# Side-chain replacements in a minibinder against bacterial thioredoxin

The target was a bacterial thioredoxin, a small protein that reduces disulfide bonds in other proteins.

Target sequence: MASAKEISDNEFNDEVLNSDKVVLVDFWAPWCGPCQAMGSILDKVAEYLKEIKFVKVNVDENPEASNTFGVMSIPTLLIFKEGKVADQMIGLQSEDALKKKLSQIK

Starting 90-residue minibinder: DEEELRMLKKKRRALKRAIPMAAKQYPIIKALLKEAIEETGGATEDDREFIQKLKDQLPEIVEIYYENKADLKMVKKEVKRAERRVAAAQ

Predicted starting complex, target first:
């Protein structure tokens, strides 16, 4: 099953900031329609790019990471490399745009 | 119904949290832009595209700030309407 791992604020440091992989973080919420489409696209991309770690954070239940990193709207994707923000993608992203961006960062 | 009201209240809360985030996000993007310019100098087309994306994100942050304020105003009205519908059903 190639779904992005759902993580909590308590897990964020270990799963994202301390990861030795590039991590894509999907900030989402249940009331956000486009977030569901983003999640489906990320599941497809995750099958293709196994070396990237994909996680998701429900901002309704876990507001601390979104507050810390200034997430202003959802969906928003943050890409972390070596514990630092390397890129931000705001709004719904196409599968092709994600593949291009993530292959450039590796 | 009561489910609709619950979801609207969650969206209202999220918008209230999101509006002040412009002050945090703007410095993050400025720092990424500065780093991209200093490290690459726009040497390749991919480097120049990334630099331009970051430059474009700065006014986008301002636009999202105002969009969130407008959305909050709308959601507040929707919450009031949903509250009246729930009350009328009781």
């Amino acid at each position: 099953m190639a779904s992005a791992k759902e993580i909590s604020d308590n897990e964020f440091n270990d799963e994202v900031l301390n990861s030795d992989k590039v991590v894509l973080v999907d900030f989402w919420a249940p009331w956000c329609g486009p977030c569901q489409a983003m999640g489906s696209i990320l599941d497809k991309v995750a099958e293709y790019l196994k070396e990237i770690k994909f996680v998701k954070v429900n901002v309704d239940e876990n507001p601390e990471a979104s507050n810390t990193f200034g997430v202003m709207s959802i969906p928003t994707l943050l890409i972390f490399k070596e514990g630092k923000v390397a890129d931000q993608m705001i709004g719904l992203q196409s599968e092709d745009a994600l593949k291009k961006k993530l292959s450039q960062i590796k | 119904d009561e489910e609709e009201l619950r979801m609207l209240k969650k969206k209202r809360r999220a918008l209230k949290r999101a509006i002040p985030m412009a002050a945090k996000q703007y410095p993050i993007i400025k720092a990424l832009l500065k780093e991209a310019i200093e490290e690459t100098g726009g040497a390749t087309e991919d480097d120049r595209e990334f630099i331009q994306k970051l430059k474009d994100q700065l006014p986008e942050i301002v636009e999202i700030y105002y969009e969130n304020k407008a959305d909050l105003k709308m959601v507040k009205k929707e919450v009031k309407r949903a509250e009246r519908r729930v009350a009328a059903a009781q």

The site comprised the target's loops around Trp31, Asp60 and Gly70 to Ile74, the helix carrying Ser66 and Asn67, and the strand carrying Ile90. The binder faced it with its first two helices. All structures were modeled, and the effects on binding were computed estimates, untested by experiment. Each design was made from the best one so far, called the template, and compared with it. Replacements were always in the binder.

## Met21 to Tyr, Phe50 to Tyr and Ile64 to Asn

With these replacements, the binder ended up with worse predicted binding. In the template, Met21 lay against the target's Asn67 and Gly70 to Met72, Phe50 against Asp87, and Ile64 against Met72 and Ile90. The variant could not be placed reliably. Polar Asn may have suited that last, nonpolar patch poorly, but its effect was not isolated.

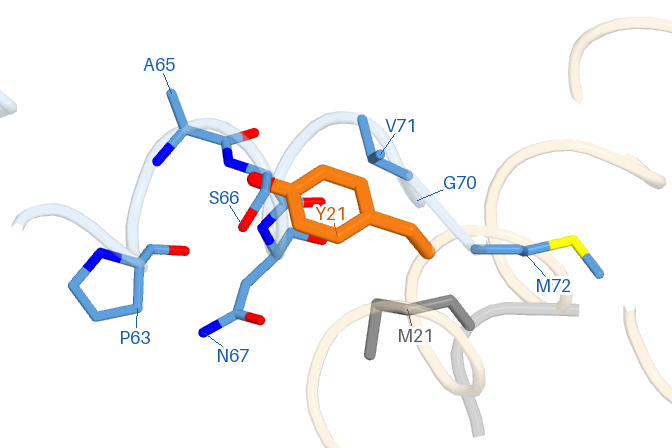
Met21 (gray) to Tyr (orange), overlaid on the template's pose, with target residues including Asn67, Gly70 and Met72 (blue). The close-ups each come from a single predicted structure, whose polar contacts are dashed; the text goes by what most predictions agree on, which may be fewer bonds.

## Ala18 to Leu and Ile61 to Val

This complex was predicted to be far tighter than the template's. In helix 1, Leu18 kept alanine's contact with the target's Met72 and also reached Ser73, while Val61 in helix 2 stayed against Met72. The binder's Arg17 gained hydrogen bonds to the target's Ser66 and Asn67, although its Lys24 and Gln25 lost theirs. The larger side chain at 18 plausibly covered the loop better, but the credit belonged to the pair, and both were carried forward.

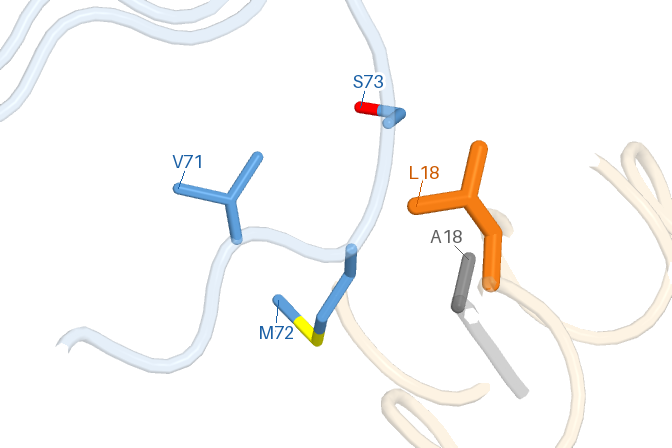
Ala18 to Leu, with the target's Val71, Met72 and Ser73.

## Gln25 to Ile

Set against the template, this variant was a stronger predicted binder. Gln25, in helix 1, had rested on the target's Met72 without a hydrogen bond, whereas Ile touched both Met72 and Gly70. A nonpolar side chain probably suited this surface better than an unpaired amide. This design became the template.

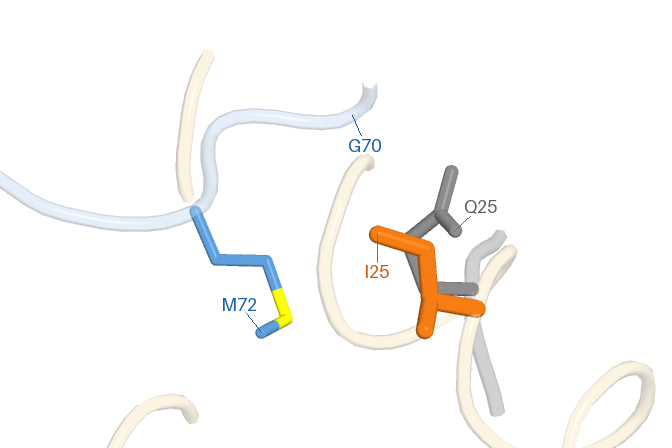
Gln25 to Ile, with the target's Gly70 and Met72.

## Gln57 to Phe and Ile64 to Val

Given these helix 2 replacements, binding was expected to be greatly diminished. Gln57 had no stable target contact, while Ile64 met the target's Met72 and Ile90. Shortening Ile64 or adding an aromatic ring could have been responsible, but no dependable arrangement emerged to distinguish them.

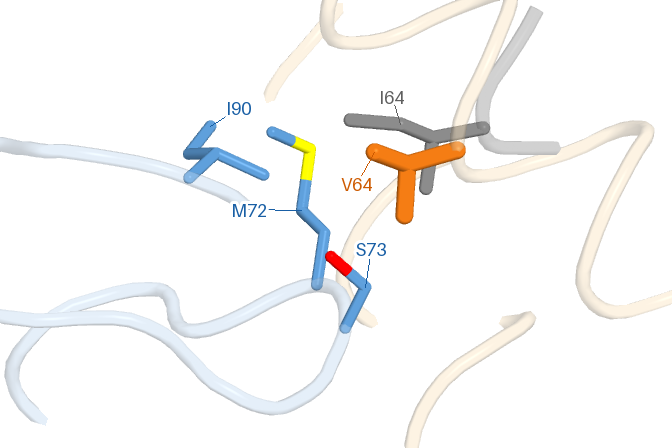
Ile64 to Val, overlaid on the template's pose, with the target's Met72, Ser73 and Ile90.

## Lys10 to Ala, Leu18 to Phe and Val61 to Ile

Here the binder ended up with better predicted binding. Phe18 extended leucine's contacts across the target's loop from Val71 to Ile74, suggesting that a broad ring fitted it well. Ile61 still touched the target's Met72, though the binder's Ile25 no longer did. Ala10 gave up lysine's salt bridge to the target's Glu61 and only grazed Trp31 and Asp60. All three replacements entered the template, their separate contributions unresolved.

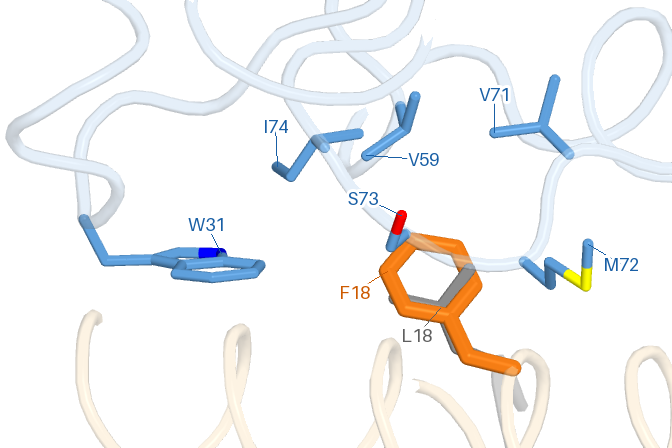
Leu18 to Phe, with the target's Trp31, Val59 and Val71 to Ile74.

## Arg17 to Glu and Phe18 to Lys

The modeled complex was far weaker than the template's, and its geometry was uncertain. Arg17 had hydrogen-bonded to the target's Ser66, Asn67 and Val59 backbone. Glu is shorter and cannot donate such bonds, while Lys put a charge where Phe18 had covered a largely nonpolar loop. Either could have contributed.

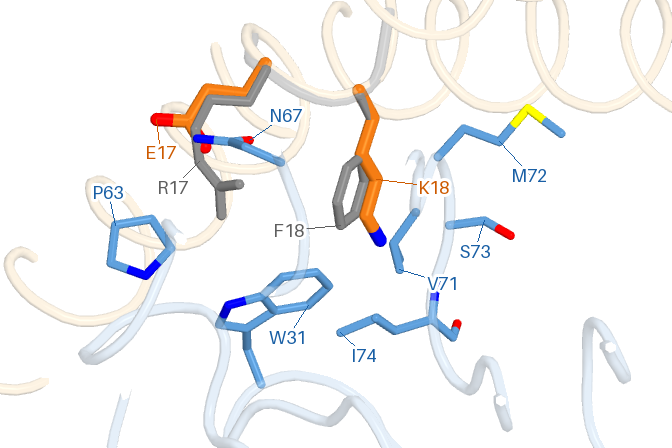
Arg17 to Glu and Phe18 to Lys, overlaid on the template's pose, with the target's Asn67 and Val71 to Ile74.

## Ala14 to Lys, Met21 to Phe and Ile61 to Leu

Compared with the template, this variant was a much weaker predicted binder. Ala14 had sat against the target's Trp31, Met21 against Asn67, Gly70 and Met72, and Ile61 against Met72. A long Lys or rigid Phe may have crowded the interface, although the new contacts could not be established.

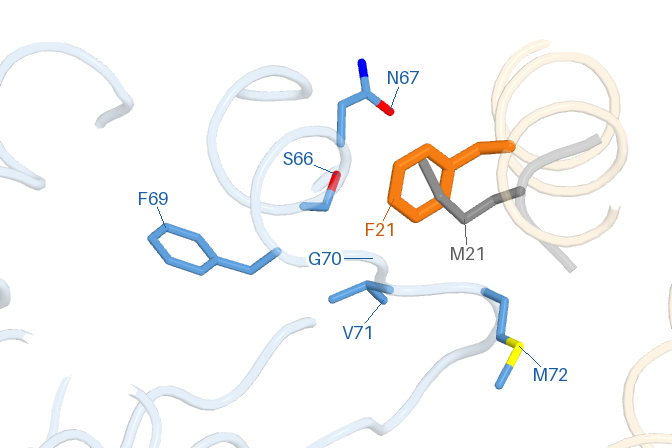
Met21 to Phe, overlaid on the template's pose, with the target's Asn67, Gly70 and Met72.

## Ala10 to Trp and Met21 to Thr

With this pair, expected binding was sharply diminished. The binder sat differently, with Trp10 against the target's Trp31, Val59 and Met72 to Ile74, while Thr21 held none of methionine's contacts. The large indole may have competed for the loop that Phe18 had occupied. Wider contact at one position did not ensure a better interface.

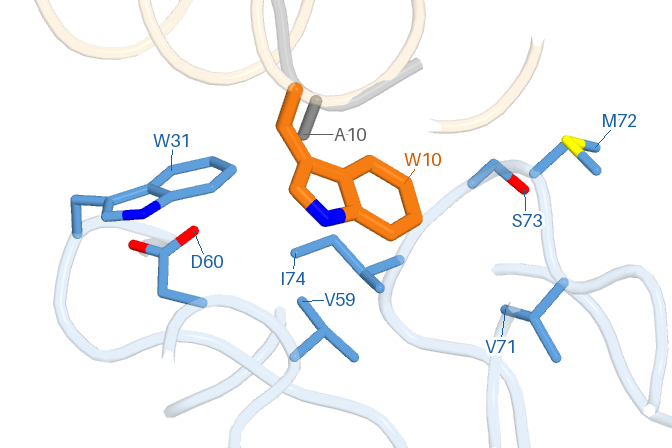
Ala10 to Trp, with the template overlaid on the new pose and the target's Trp31, Val59 and Val71 to Ile74.

## Lys11 to Ile

After this single replacement in helix 1, the binder ended up with far worse predicted binding. Lys11 had leaned on the target's Trp31, presumably through its flexible hydrocarbon stem. The variant had no trustworthy placement, and the contacts did not explain so large a loss.

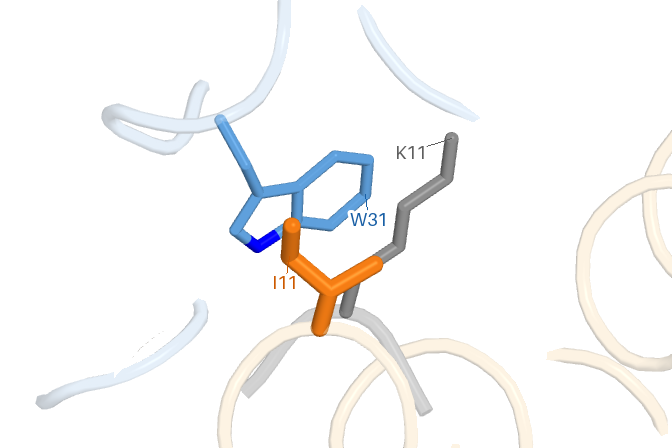
Lys11 to Ile, overlaid on the template's pose, with the target's Trp31.

## Lys11 to Val

This complex was predicted to be about as tight as the template's. Val11 kept the contact with the target's Trp31. Elsewhere, the binder's Lys24 regained a hydrogen bond to the target's Asn67 backbone, and Met21 replaced Phe18 against the target's Val71. Since Val is also uncharged and beta-branched, neither property alone accounted for the Ile result. The template kept Lys11.

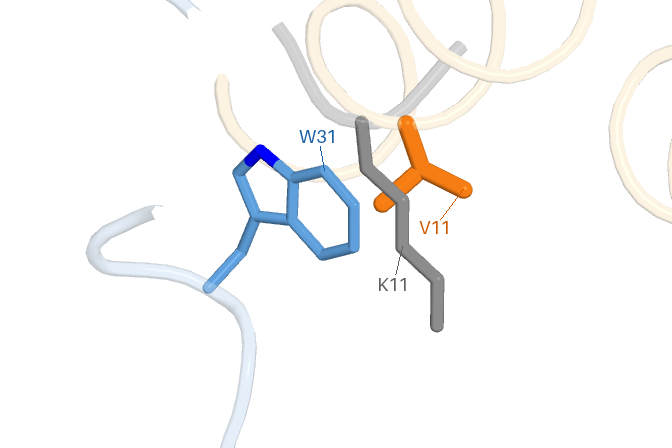
Lys11 to Val, with the target's Trp31.

## Phe18 to Met, Ile25 to Tyr and Asn68 to Gln

Against the template, this variant was a far weaker computed binder. Met18 touched the target's Met72 and Ser73 but lost Val71 and Ile74. Tyr25 added contact with Met72, and Gln68 preserved asparagine's hydrogen bond to that residue's backbone. Reduced coverage of the loop was a plausible, though unisolated, cause.

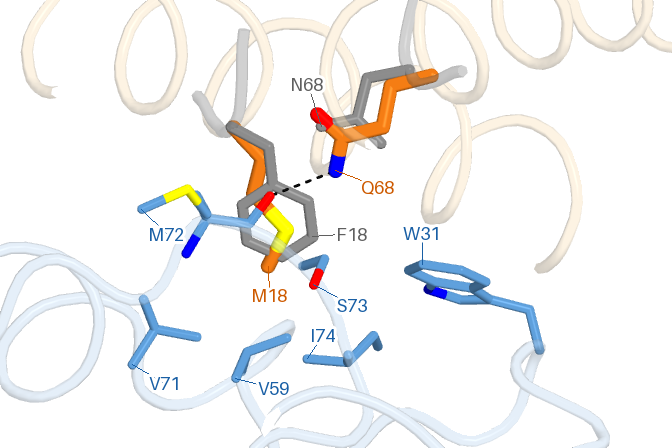
Phe18 to Met and Asn68 to Gln, with the target's Trp31 and Val71 to Ile74.

## Ala10 to Thr

Given Thr at this helix 1 position, binding was expected to be diminished. Ala had only brushed the target's Trp31 and Asp60, whereas Thr rested against Asp60 and hydrogen-bonded to it. These added contacts left the loss unexplained, and Ala10 was retained.

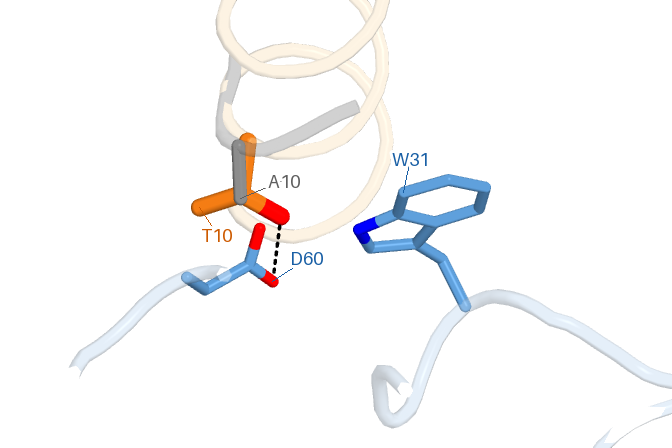
Ala10 to Thr, with the target's Trp31 and Asp60.

## Phe18 to Arg, Ile25 to Gln and Ile64 to Val

With these three, the binder ended up binding far worse in the model. It shifted so that Arg18 formed a salt bridge with the target's Asp60, Arg18 and Val64 met Trp31, and Gln25 hydrogen-bonded to the Ile74 backbone. The new polar interactions apparently did not repay the lost packing around the target's Met72.

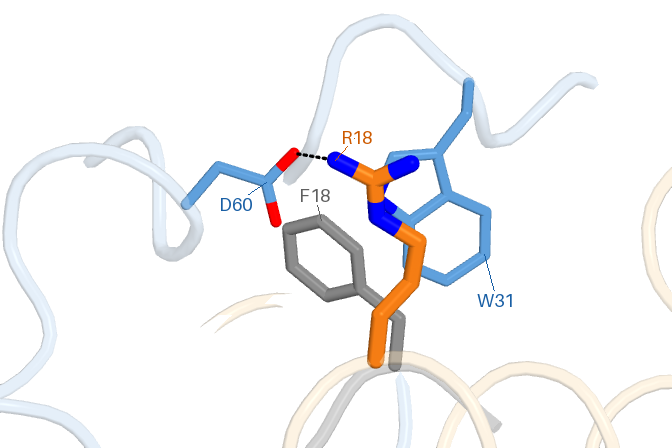
Phe18 to Arg, with the template overlaid on the new pose and the target's Trp31 and Asp60.

## Ala10 to Gly, Met21 to Trp and Asn68 to Ala

The predicted complex was much less tight than the template's and had no well-defined arrangement. Ala68 could not make asparagine's hydrogen bond to the target's Met72 backbone. Gly may also have destabilized helix 1, and Trp may have been too bulky for methionine's place beside the target's Gly70.

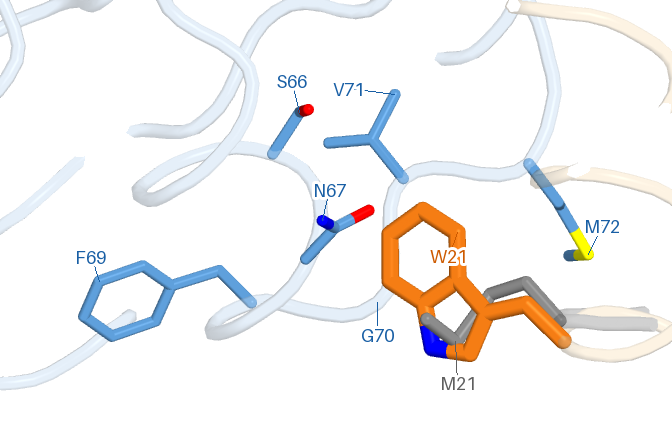
Met21 to Trp, overlaid on the template's pose, with the target's Asn67, Gly70 and Met72.

## Met7 to Arg

Set beside the template, this variant was a roughly equivalent predicted binder. Met7, early in helix 1, had touched the target's Pro30, while Arg only skimmed Trp31. This peripheral contact seemed to matter little, and Met7 stayed.

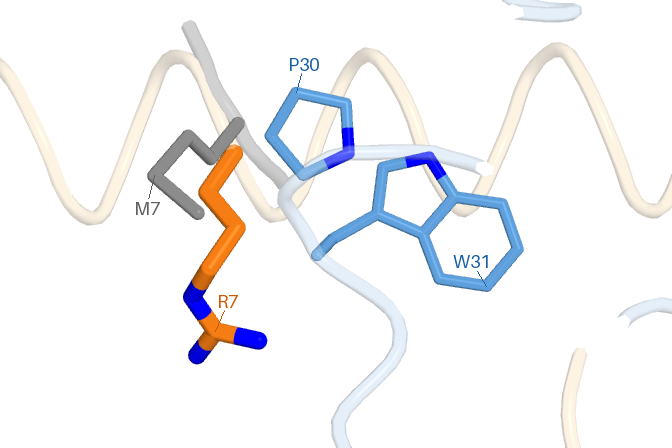
Met7 to Arg, with the target's Pro30 and Trp31.

## Phe18 to Leu, Glu60 to Asp and Ile64 to Thr

Given these replacements, expected binding was greatly diminished. Leu18 retained only the target's Met72, Asp60 lost glutamate's marginal contact with Ile90, and Thr64 kept Met72 but lost Ile90. Together, the smaller side chains probably left too much nonpolar surface uncovered.

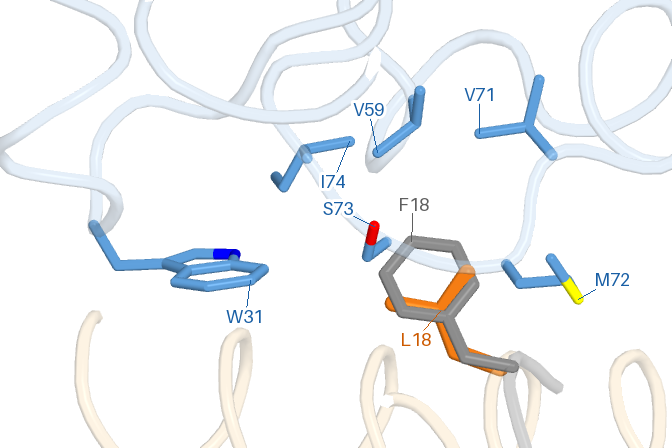
Phe18 to Leu, with the target's Trp31, Val59 and Val71 to Ile74.

## The resulting binder and the target's preferences

The best design came from the fifth set of replacements and was predicted to bind far better than the start, with a confidently modeled interface. Its net changes were Lys10 to Ala, Ala18 to Phe and Gln25 to Ile, position 61 having returned to Ile.

Final sequence: DEEELRMLKAKRRALKRFIPMAAKIYPIIKALLKEAIEETGGATEDDREFIQKLKDQLPEIVEIYYENKADLKMVKKEVKRAERRVAAAQ

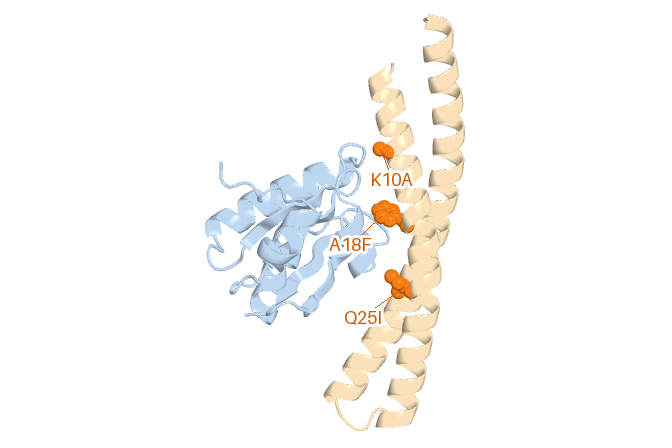
The final complex, with the target pale blue, the binder pale orange and side chains differing from the start as orange spheres.

The predictions favored a nonpolar enclosure of the target's Met72 loop, formed by the binder's aromatic Phe18, flexible Met21, small Ala22 and Ile at 25, 61 and 64, the last also reaching the target's Ile90. Hydrogen-bonding side chains, Arg17 and Asn68, flanked this patch. Near the target's Trp31, the best design carried Ala at 10 and 14. Position 11 accepted Lys or Val but not Ile, and position 7 accepted Met or Arg.

The predictions disfavored Thr at 10, as well as designs that put charged or smaller residues at 18, aromatics or Thr at 21, or smaller or polar residues at 64, or that removed Arg17 or Asn68. Apart from Thr10, these cautions came from combined replacements and were therefore less certain for any single position.